# A nanobody against a winged helix-turn-helix protein

The target is a winged helix-turn-helix domain-containing protein from Eubacteriales.

Target sequence, possibly a single domain: MVFDPGQRILIGTEGECSLSKRESALLESLLRHPGQTFTREVLLSRVWGPDAPVEDGNLDNYVYFVRRRLRQVGSALEVCTVRGVGYRLERGHV

Starting nanobody, numbered sequentially: QVQLQESGGGLVQPGGSLRLSCAASGTTISNKLLGWYRQAPGKERELVASILSSGTTSYAESVEGRFTISRDNVKNTLYLQMNSLKPEDTAMYYCRDYRSKSWGQGTQVTVSS

The two are predicted to dock like this:
């Protein structure tokens, strides 16, 4: 998988897609430390900035969108929910 | 309209080297996400190397350490330097501009003894 945050393009084995600004920021934040769990507060701050309103559903919507983009391009990476904590990016294995 | 034209393919013995070129017209290649793909007979086209808009490079595991992607902004040309070539590298090689979704027509690389 290749991700270009400058052009907001994601490339996998099954194709490529363009990402919105927020989708790209979320994926970039998770890619900083693969396997590390990021709290909802940290992800909200990184994607919407320190002055962004604390919104309950915006993060979850963009996690859903990023999950769809990763599947669309055939990426082996998955965004995993850590209940009560936040999200992390893992390499999916069967 | 973006046009890409690959060149530099040919017949080479195992262990040899080739440099592929991808000349672009109708766009500039500076600060763009670009890639090289290859397709062997009976196989799907696969990403071999990419260069990000930042200039960071990425390689498939099968070619890492042997292939180098680069670009010359003055000549508006993308390159793939292929060293230590193996029979498994035999394929048609294509360059890709992801923004315009353009492909070149390909250049054949054949590695055989």
């Amino acid at each position: 998988m290749v991700f270009d945050p400058g052009q907001r393009i994601l490339i996998g084995t099954e194709g490529e897609c363009s990402l919105s600004k927020r989708e790209s920021a979320l994926l970039e934040s998770l890619l900083r430390h693969p396997g590390q769990t990021f709290t909802r507060e940290v992800l909200l701050s990184r994607v919407w900035g320190p002055d962004a309103p604390v919104e309950d559903g915006n993060l979850d919507n963009y996690v859903y969108f990023v999950r769809r983009r990763l599947r669309q391009v055939g990426s082996a990476l998955e965004v995993c929910t850590v209940r009560g904590v936040g999200y992390r990016l893992e390499r999916g294995h069967v | 309209q973006v046009q890409l034209q690959e060149s530099g393919g040919g017949l080479v013995q195992p262990g040899g080297s080739l440099r592929l070129s991808c000349a672009a017209s109708g766009t500039t290649i500076s600060n763009k996400l670009l890639g090289w793909y290859r397709q062997a007979p009976g196989k799907e086209r696969e990403l071999v190397a990419s260069i990000l808009s930042s200039g960071t490079t990425s390689y498939a595991e099968s070619v890492e350490g042997r292939f180098t992607i680069s670009r010359d902004n003055v000549k508006n040309t993308l390159y793939l330097q292929m060293n230590s070539l193996k029979p498994e590298d035999t394929a048609m090689y294509y360059c890709r501009d992801y923004r315009s979704k353009s492909w070149g027509q390909g250049t054949q690389v054949t590695v055989s003894s």

All structures and effects described here are model predictions, untested by experiment.

## The CDR loops and the target's I9 and I11

The first variant is N31D/L33A. In the nanobody's CDR1, N31 has no steady contact, while L33 packs against target D4, I9 and I11 and makes a backbone hydrogen bond to target Q7. The predicted binding outlook is negative. No reliable pose emerges, perhaps because alanine is too short to cover the two isoleucines.

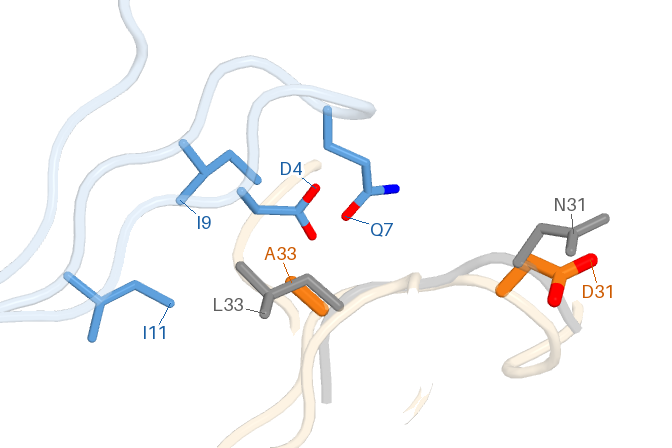
L33A and N31D near target D4, Q7, I9 and I11, with old side chains gray, new ones orange and target residues blue. In every panel, a dashed line is a polar contact in that particular model; the discussion ignores those that don't recur across predictions.

In S58M/Y98R/R99S, the nanobody's S58 (CDR2) starts out grazing target V2. In CDR3, Y98 rests on target I11 and E16, and R99 brushes Q7 and I9. Predicted affinity goes down, and the placement becomes uncertain. Arginine at 98 could pair with E16 but may cover I11 less well than a ring.

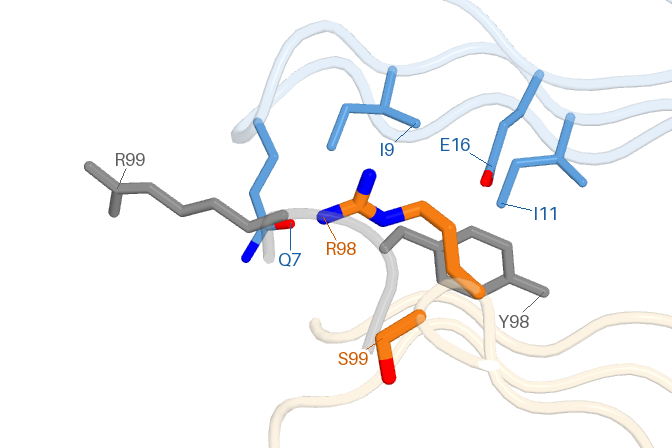
Y98R and R99S beside target Q7, I9, I11 and E16.

L33M/L52I alters both L33 and the CDR2 leucine that packs on target D4. This variant is predicted to bind less strongly, with no convincing pose. Both substitutions stay hydrophobic, so side-chain shape may matter at one or both sites.

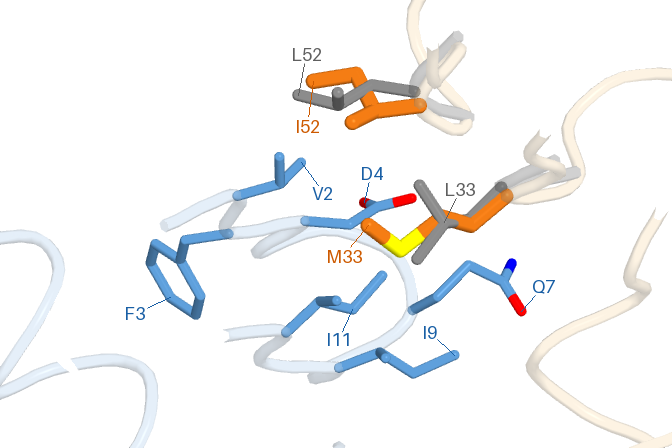
L33M and L52I with target V2, D4, I9 and I11.

L33V/S53T shortens L33 and adds a methyl group to S53, which hydrogen-bonds to target D4, including through backbone. The predicted consequence is a loss in complex formation. The model cannot place the nanobody confidently: valine may fall short, or threonine may crowd the hydrogen bonds.

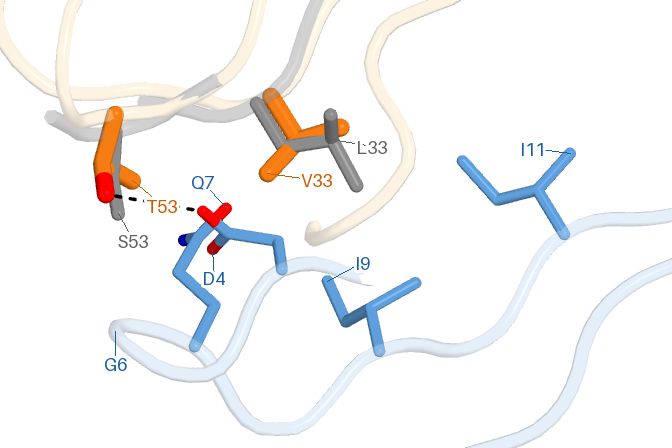
L33V and S53T near target D4, Q7, I9 and I11.

L33R/R99S puts a charge where leucine meets target I9 and I11, and trims the lightly touching R99. The modelled outlook for binding is unfavorable, and the pose is unresolved. Burying arginine against isoleucines is plausibly costly.

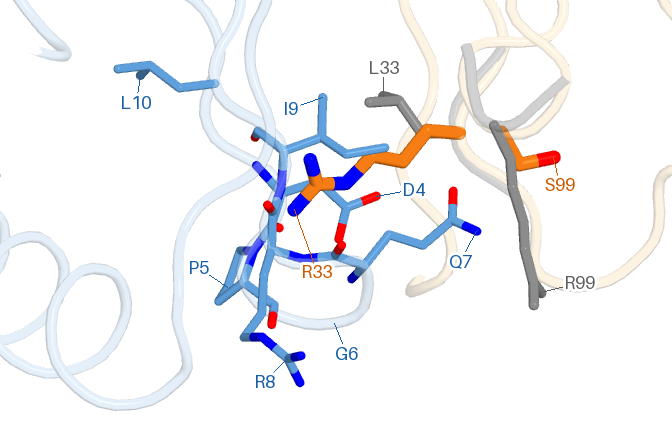
L33R and R99S, laid onto the earlier pose, with target D4, Q7 and I9.

R96E/Y98R/R99Y rewrites CDR3, where R96 forms a salt bridge with target E16, Y98 covers I11 and R99 skims Q7. Predicted affinity falls, and no dependable complex forms. Glutamate at 96 would face a like charge, although either other substitution could contribute.

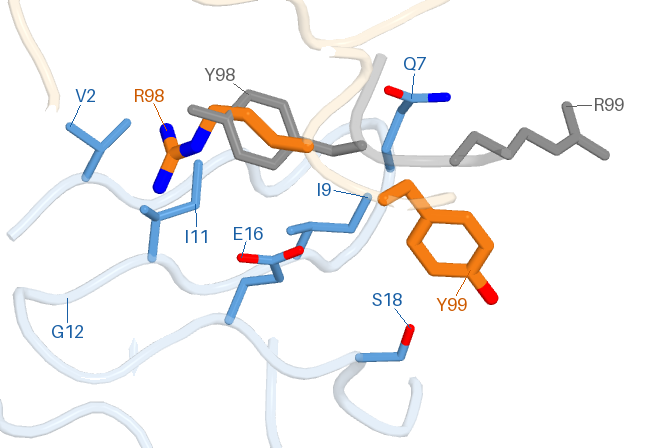
Y98R and R99Y, laid onto the earlier pose, near target Q7, I9, I11 and E16.

K32S/L52V/R99N shortens K32 and R99, both at the edge of target Q7, and L52, which lies on D4. The variant is expected to bind more weakly, and its orientation is unclear. L52 has the firmest contact of the three, making it a reasonable suspect. The starting sequence remains the working design.

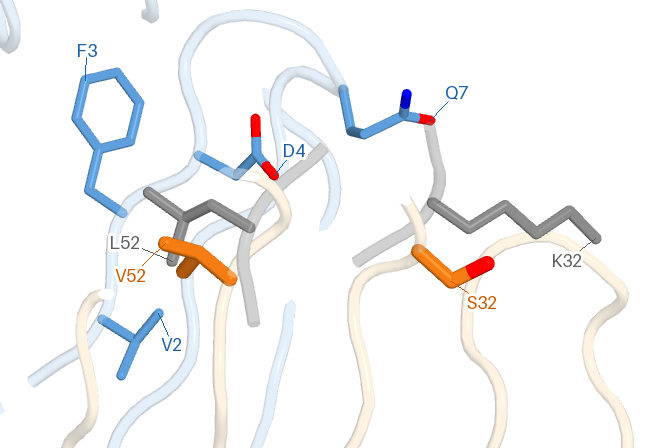
L52V and K32S with target V2, F3, D4 and Q7.

## CDR2 and the CDR3 residues facing Q7 and E16

G55D/T56K/Y98F changes two CDR2 residues without steady contacts and removes the hydroxyl from the ring on target I11 and E16. The model predicts a gain in complex formation, and this becomes the working design. F98 keeps those contacts and reaches target I9, R99 now packs on Q7, and D55 and K56 still have no steady partner. A less polar ring may suit the isoleucines, but the substitutions are not tested separately.

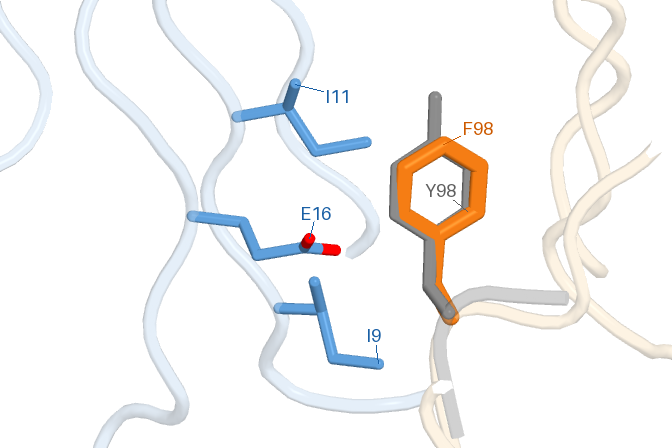
Y98F against target I9, I11 and E16.

L52K/F98V replaces the leucine on target D4 and the ring on I9, I11 and E16. The computed binding outlook is very negative, with no trustworthy pose. Lysine might seem a natural partner for D4, but any attraction apparently cannot offset the packing put at risk at both sites.

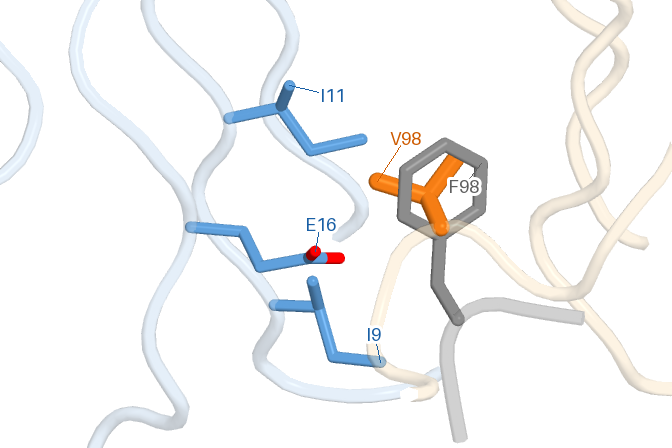
F98V, laid onto the earlier pose, with target I9, I11 and E16.

In S50A/R99P, the old serine only grazes target V2, while the arginine packs on Q7 and hydrogen-bonds to its backbone. Predicted affinity goes up, and both substitutions are carried forward. A50 packs on V2, P99 only brushes Q7 and I9, and the nanobody's S53 gains packing on Q7. Alanine may suit the nonpolar valine, and proline may stiffen CDR3. The lost hydrogen bond appears dispensable.

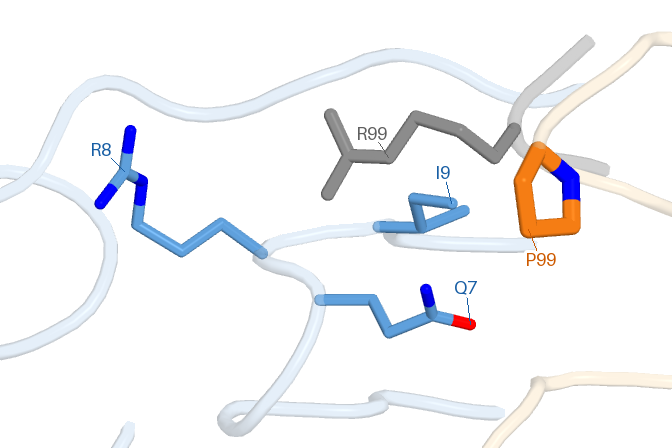
R99P beside target Q7, R8 and I9.

A50D/S53Q/S58Y enlarges three CDR2 residues: A50 and S58 by target V2, and S53, which engages D4 and Q7. This variant is predicted to bind far less strongly, and the model finds no settled arrangement. Aspartate would bring charge against a valine, and glutamine may be too long to preserve serine's hydrogen bonds.

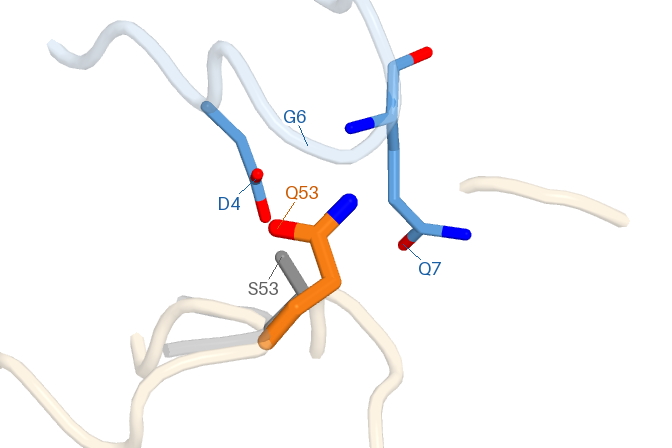
S53Q, laid onto the earlier pose, near target D4, G6 and Q7.

K32E/L52K reverses a charge that skims target Q7 and replaces the leucine on D4. A large loss in complex formation is predicted, with no credible pose. L52K has now appeared with two different partners and similar results, suggesting that this position needs packing more than a complementary charge.

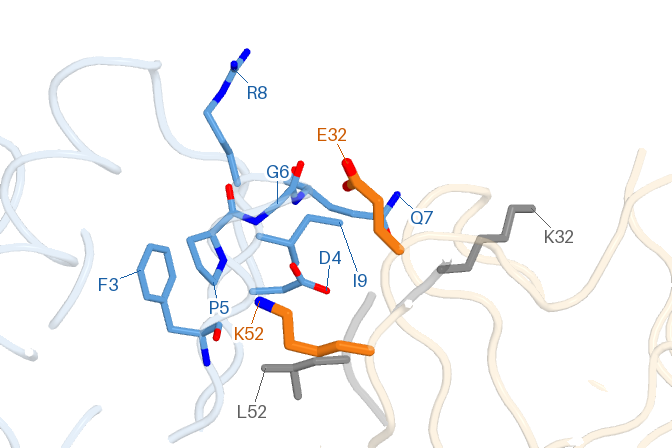
L52K and K32E, laid onto the earlier pose, with target D4, Q7 and I9.

## The side chains around target I11

L33I/F98L changes L33, on target D4, I9 and I11, and F98, which in the working design lies on I11 and E16. The predicted outlook for binding is much poorer, and the docking is uncertain. Both replacements are hydrophobic, so an earlier branch point at 33 or the missing flat ring at 98 may spoil the fit.

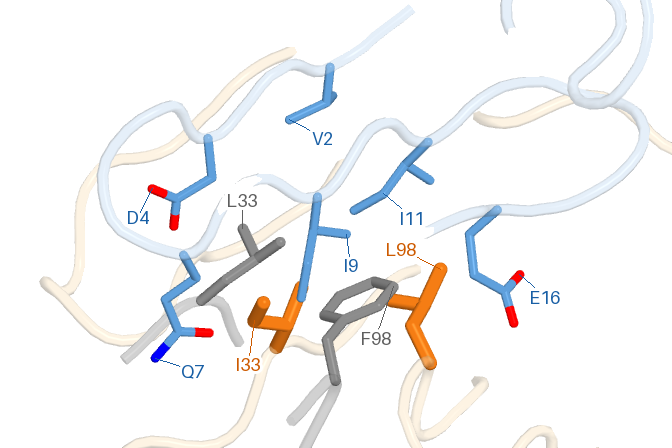
L33I and F98L with target D4, I9, I11 and E16.

R96H/F98R removes the arginine paired with target E16 and puts one in place of the ring on I11 and E16. Predicted affinity drops sharply, leaving no well-defined complex. Histidine is shorter and mostly neutral, and a charge moved to 98 seemingly cannot replace both the salt bridge and the ring.

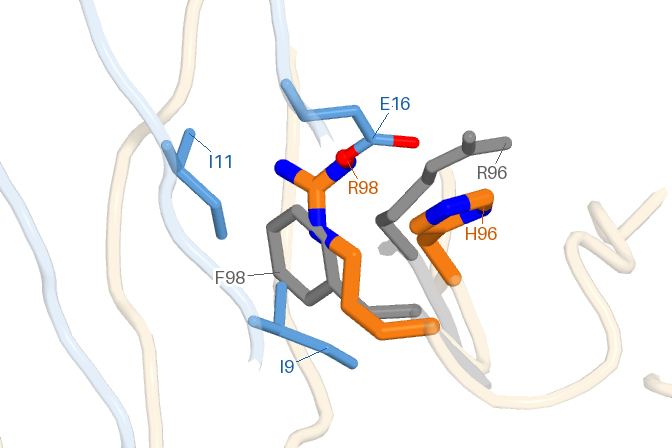
F98R and R96H near target I9, I11 and E16.

## From the Q7 loop to the V2 strand

K56T/P99R restores two starting residues, replacing a lysine with no steady contact and a proline that brushes target Q7 and I9. The variant is expected to bind less strongly. R99 packs on Q7 again, S53 loses its packing there, and T56 has no steady partner. This fits a benefit from proline, though position 56 could also matter.

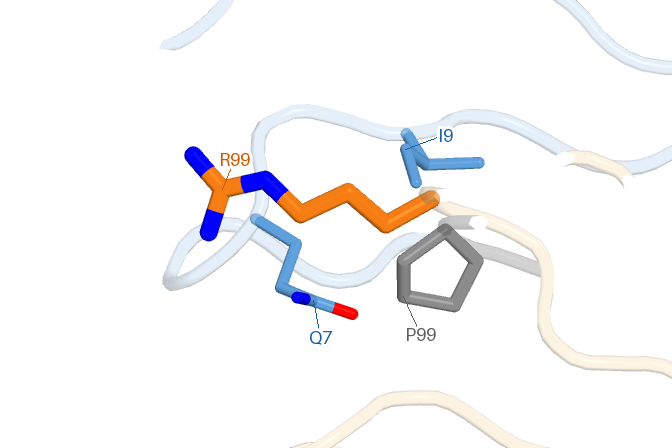
P99R beside target Q7 and I9.

L33V/A50R shortens the leucine on target D4, I9 and I11 and enlarges the alanine on V2. The predicted effect on complex formation is a large loss, without a reliable pose. Valine may leave a gap at 33, and arginine may not fit beside V2.

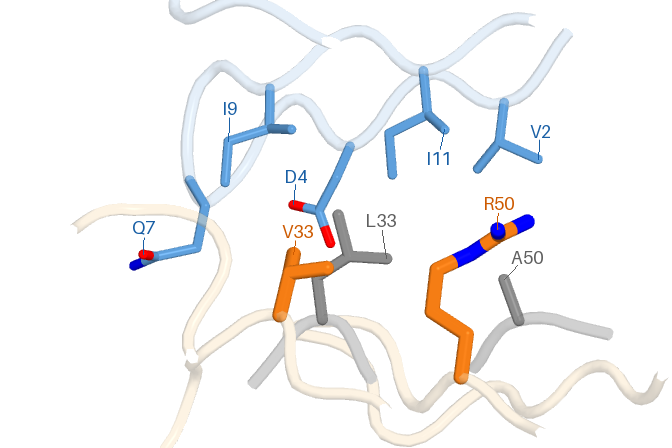
L33V and A50R with target V2, D4, I9 and I11.

L33S/L52M/F98L replaces the main packing residues, which together cover target D4, I9, I11 and E16. The modelled binding outlook is strongly negative, and the nanobody finds no clear position. Small, polar serine seems poorly suited to the isoleucines, though blame cannot be apportioned.

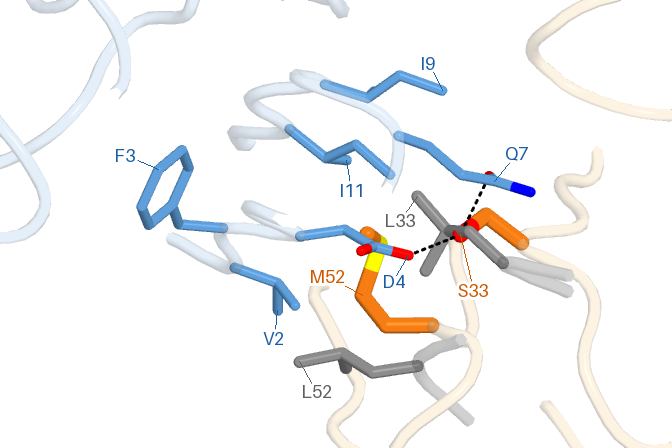
L33S and L52M near target V2, D4, I9 and I11.

L33N/F98I again changes the two side chains that share target I11. Predicted affinity goes down steeply, and the pose is indeterminate. Asparagine is close to leucine in size but polar, while isoleucine lacks a broad aromatic face, so either could weaken the packing.

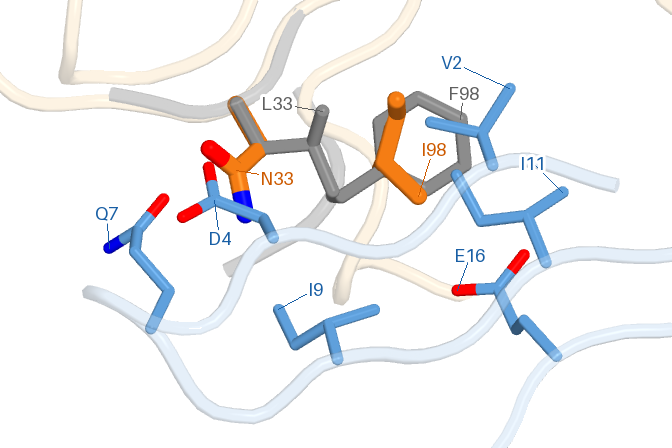
L33N and F98I, laid onto the earlier pose, with target D4, I9, I11 and E16.

I29V/S58H alters a CDR1 residue with no steady contact and the serine grazing target V2. This variant is predicted to bind more strongly and becomes the working design. H58 packs on V2, while V29 remains without a steady contact. Histidine's ring plausibly covers more of the valine, although an indirect effect of I29V is possible.

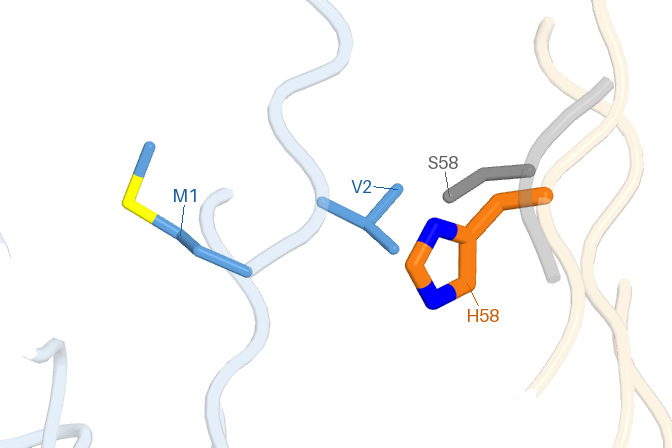
S58H beside target M1 and V2.

## What the target wants from a binder

The best design carries I29V/S50A/G55D/T56K/S58H/Y98F/R99P. It has a confidently modelled interface and is predicted to bind far better than the start.

Final sequence: QVQLQESGGGLVQPGGSLRLSCAASGTTVSNKLLGWYRQAPGKERELVAAILSSDKTHYAESVEGRFTISRDNVKNTLYLQMNSLKPEDTAMYYCRDFPSKSWGQGTQVTVSS

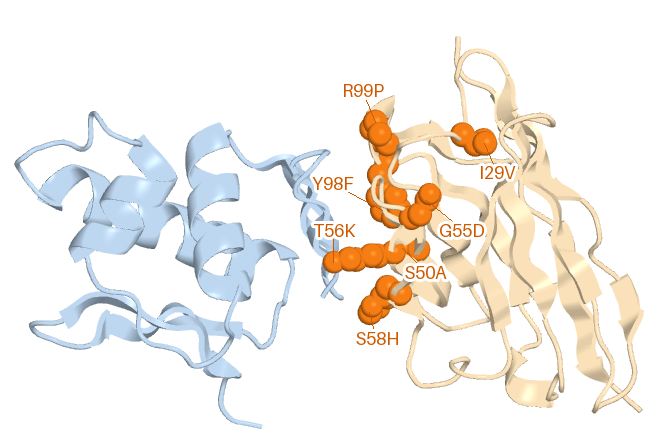
The final complex, with the target pale blue, the nanobody pale orange and side chains that differ from the start as orange spheres.

The predictions favor close nonpolar packing on the target's strand residues V2, I9 and I11, supported by specific polar contacts. On the nanobody, L33 covers target D4, I9 and I11 and makes a backbone hydrogen bond to Q7. L52 covers target V2 and D4, and an aromatic ring at 98, phenylalanine in the best design, lies on I11 and E16. A small serine at 53 hydrogen-bonds to target D4 and packs on Q7, while a long, positive arginine at 96 pairs with E16.

At the edges, the favored nanobody has alanine at 50, histidine at 58 against target V2, and proline at 99. Contacts do not explain any contribution from its V29, D55 or K56.

The predictions argue against replacing the leucines at 33 and 52, even conservatively, losing the ring at 98, enlarging S53, removing the charge at 96 or adding one at 50. Because every variant combines substitutions, these preferences are inferred from patterns across variants.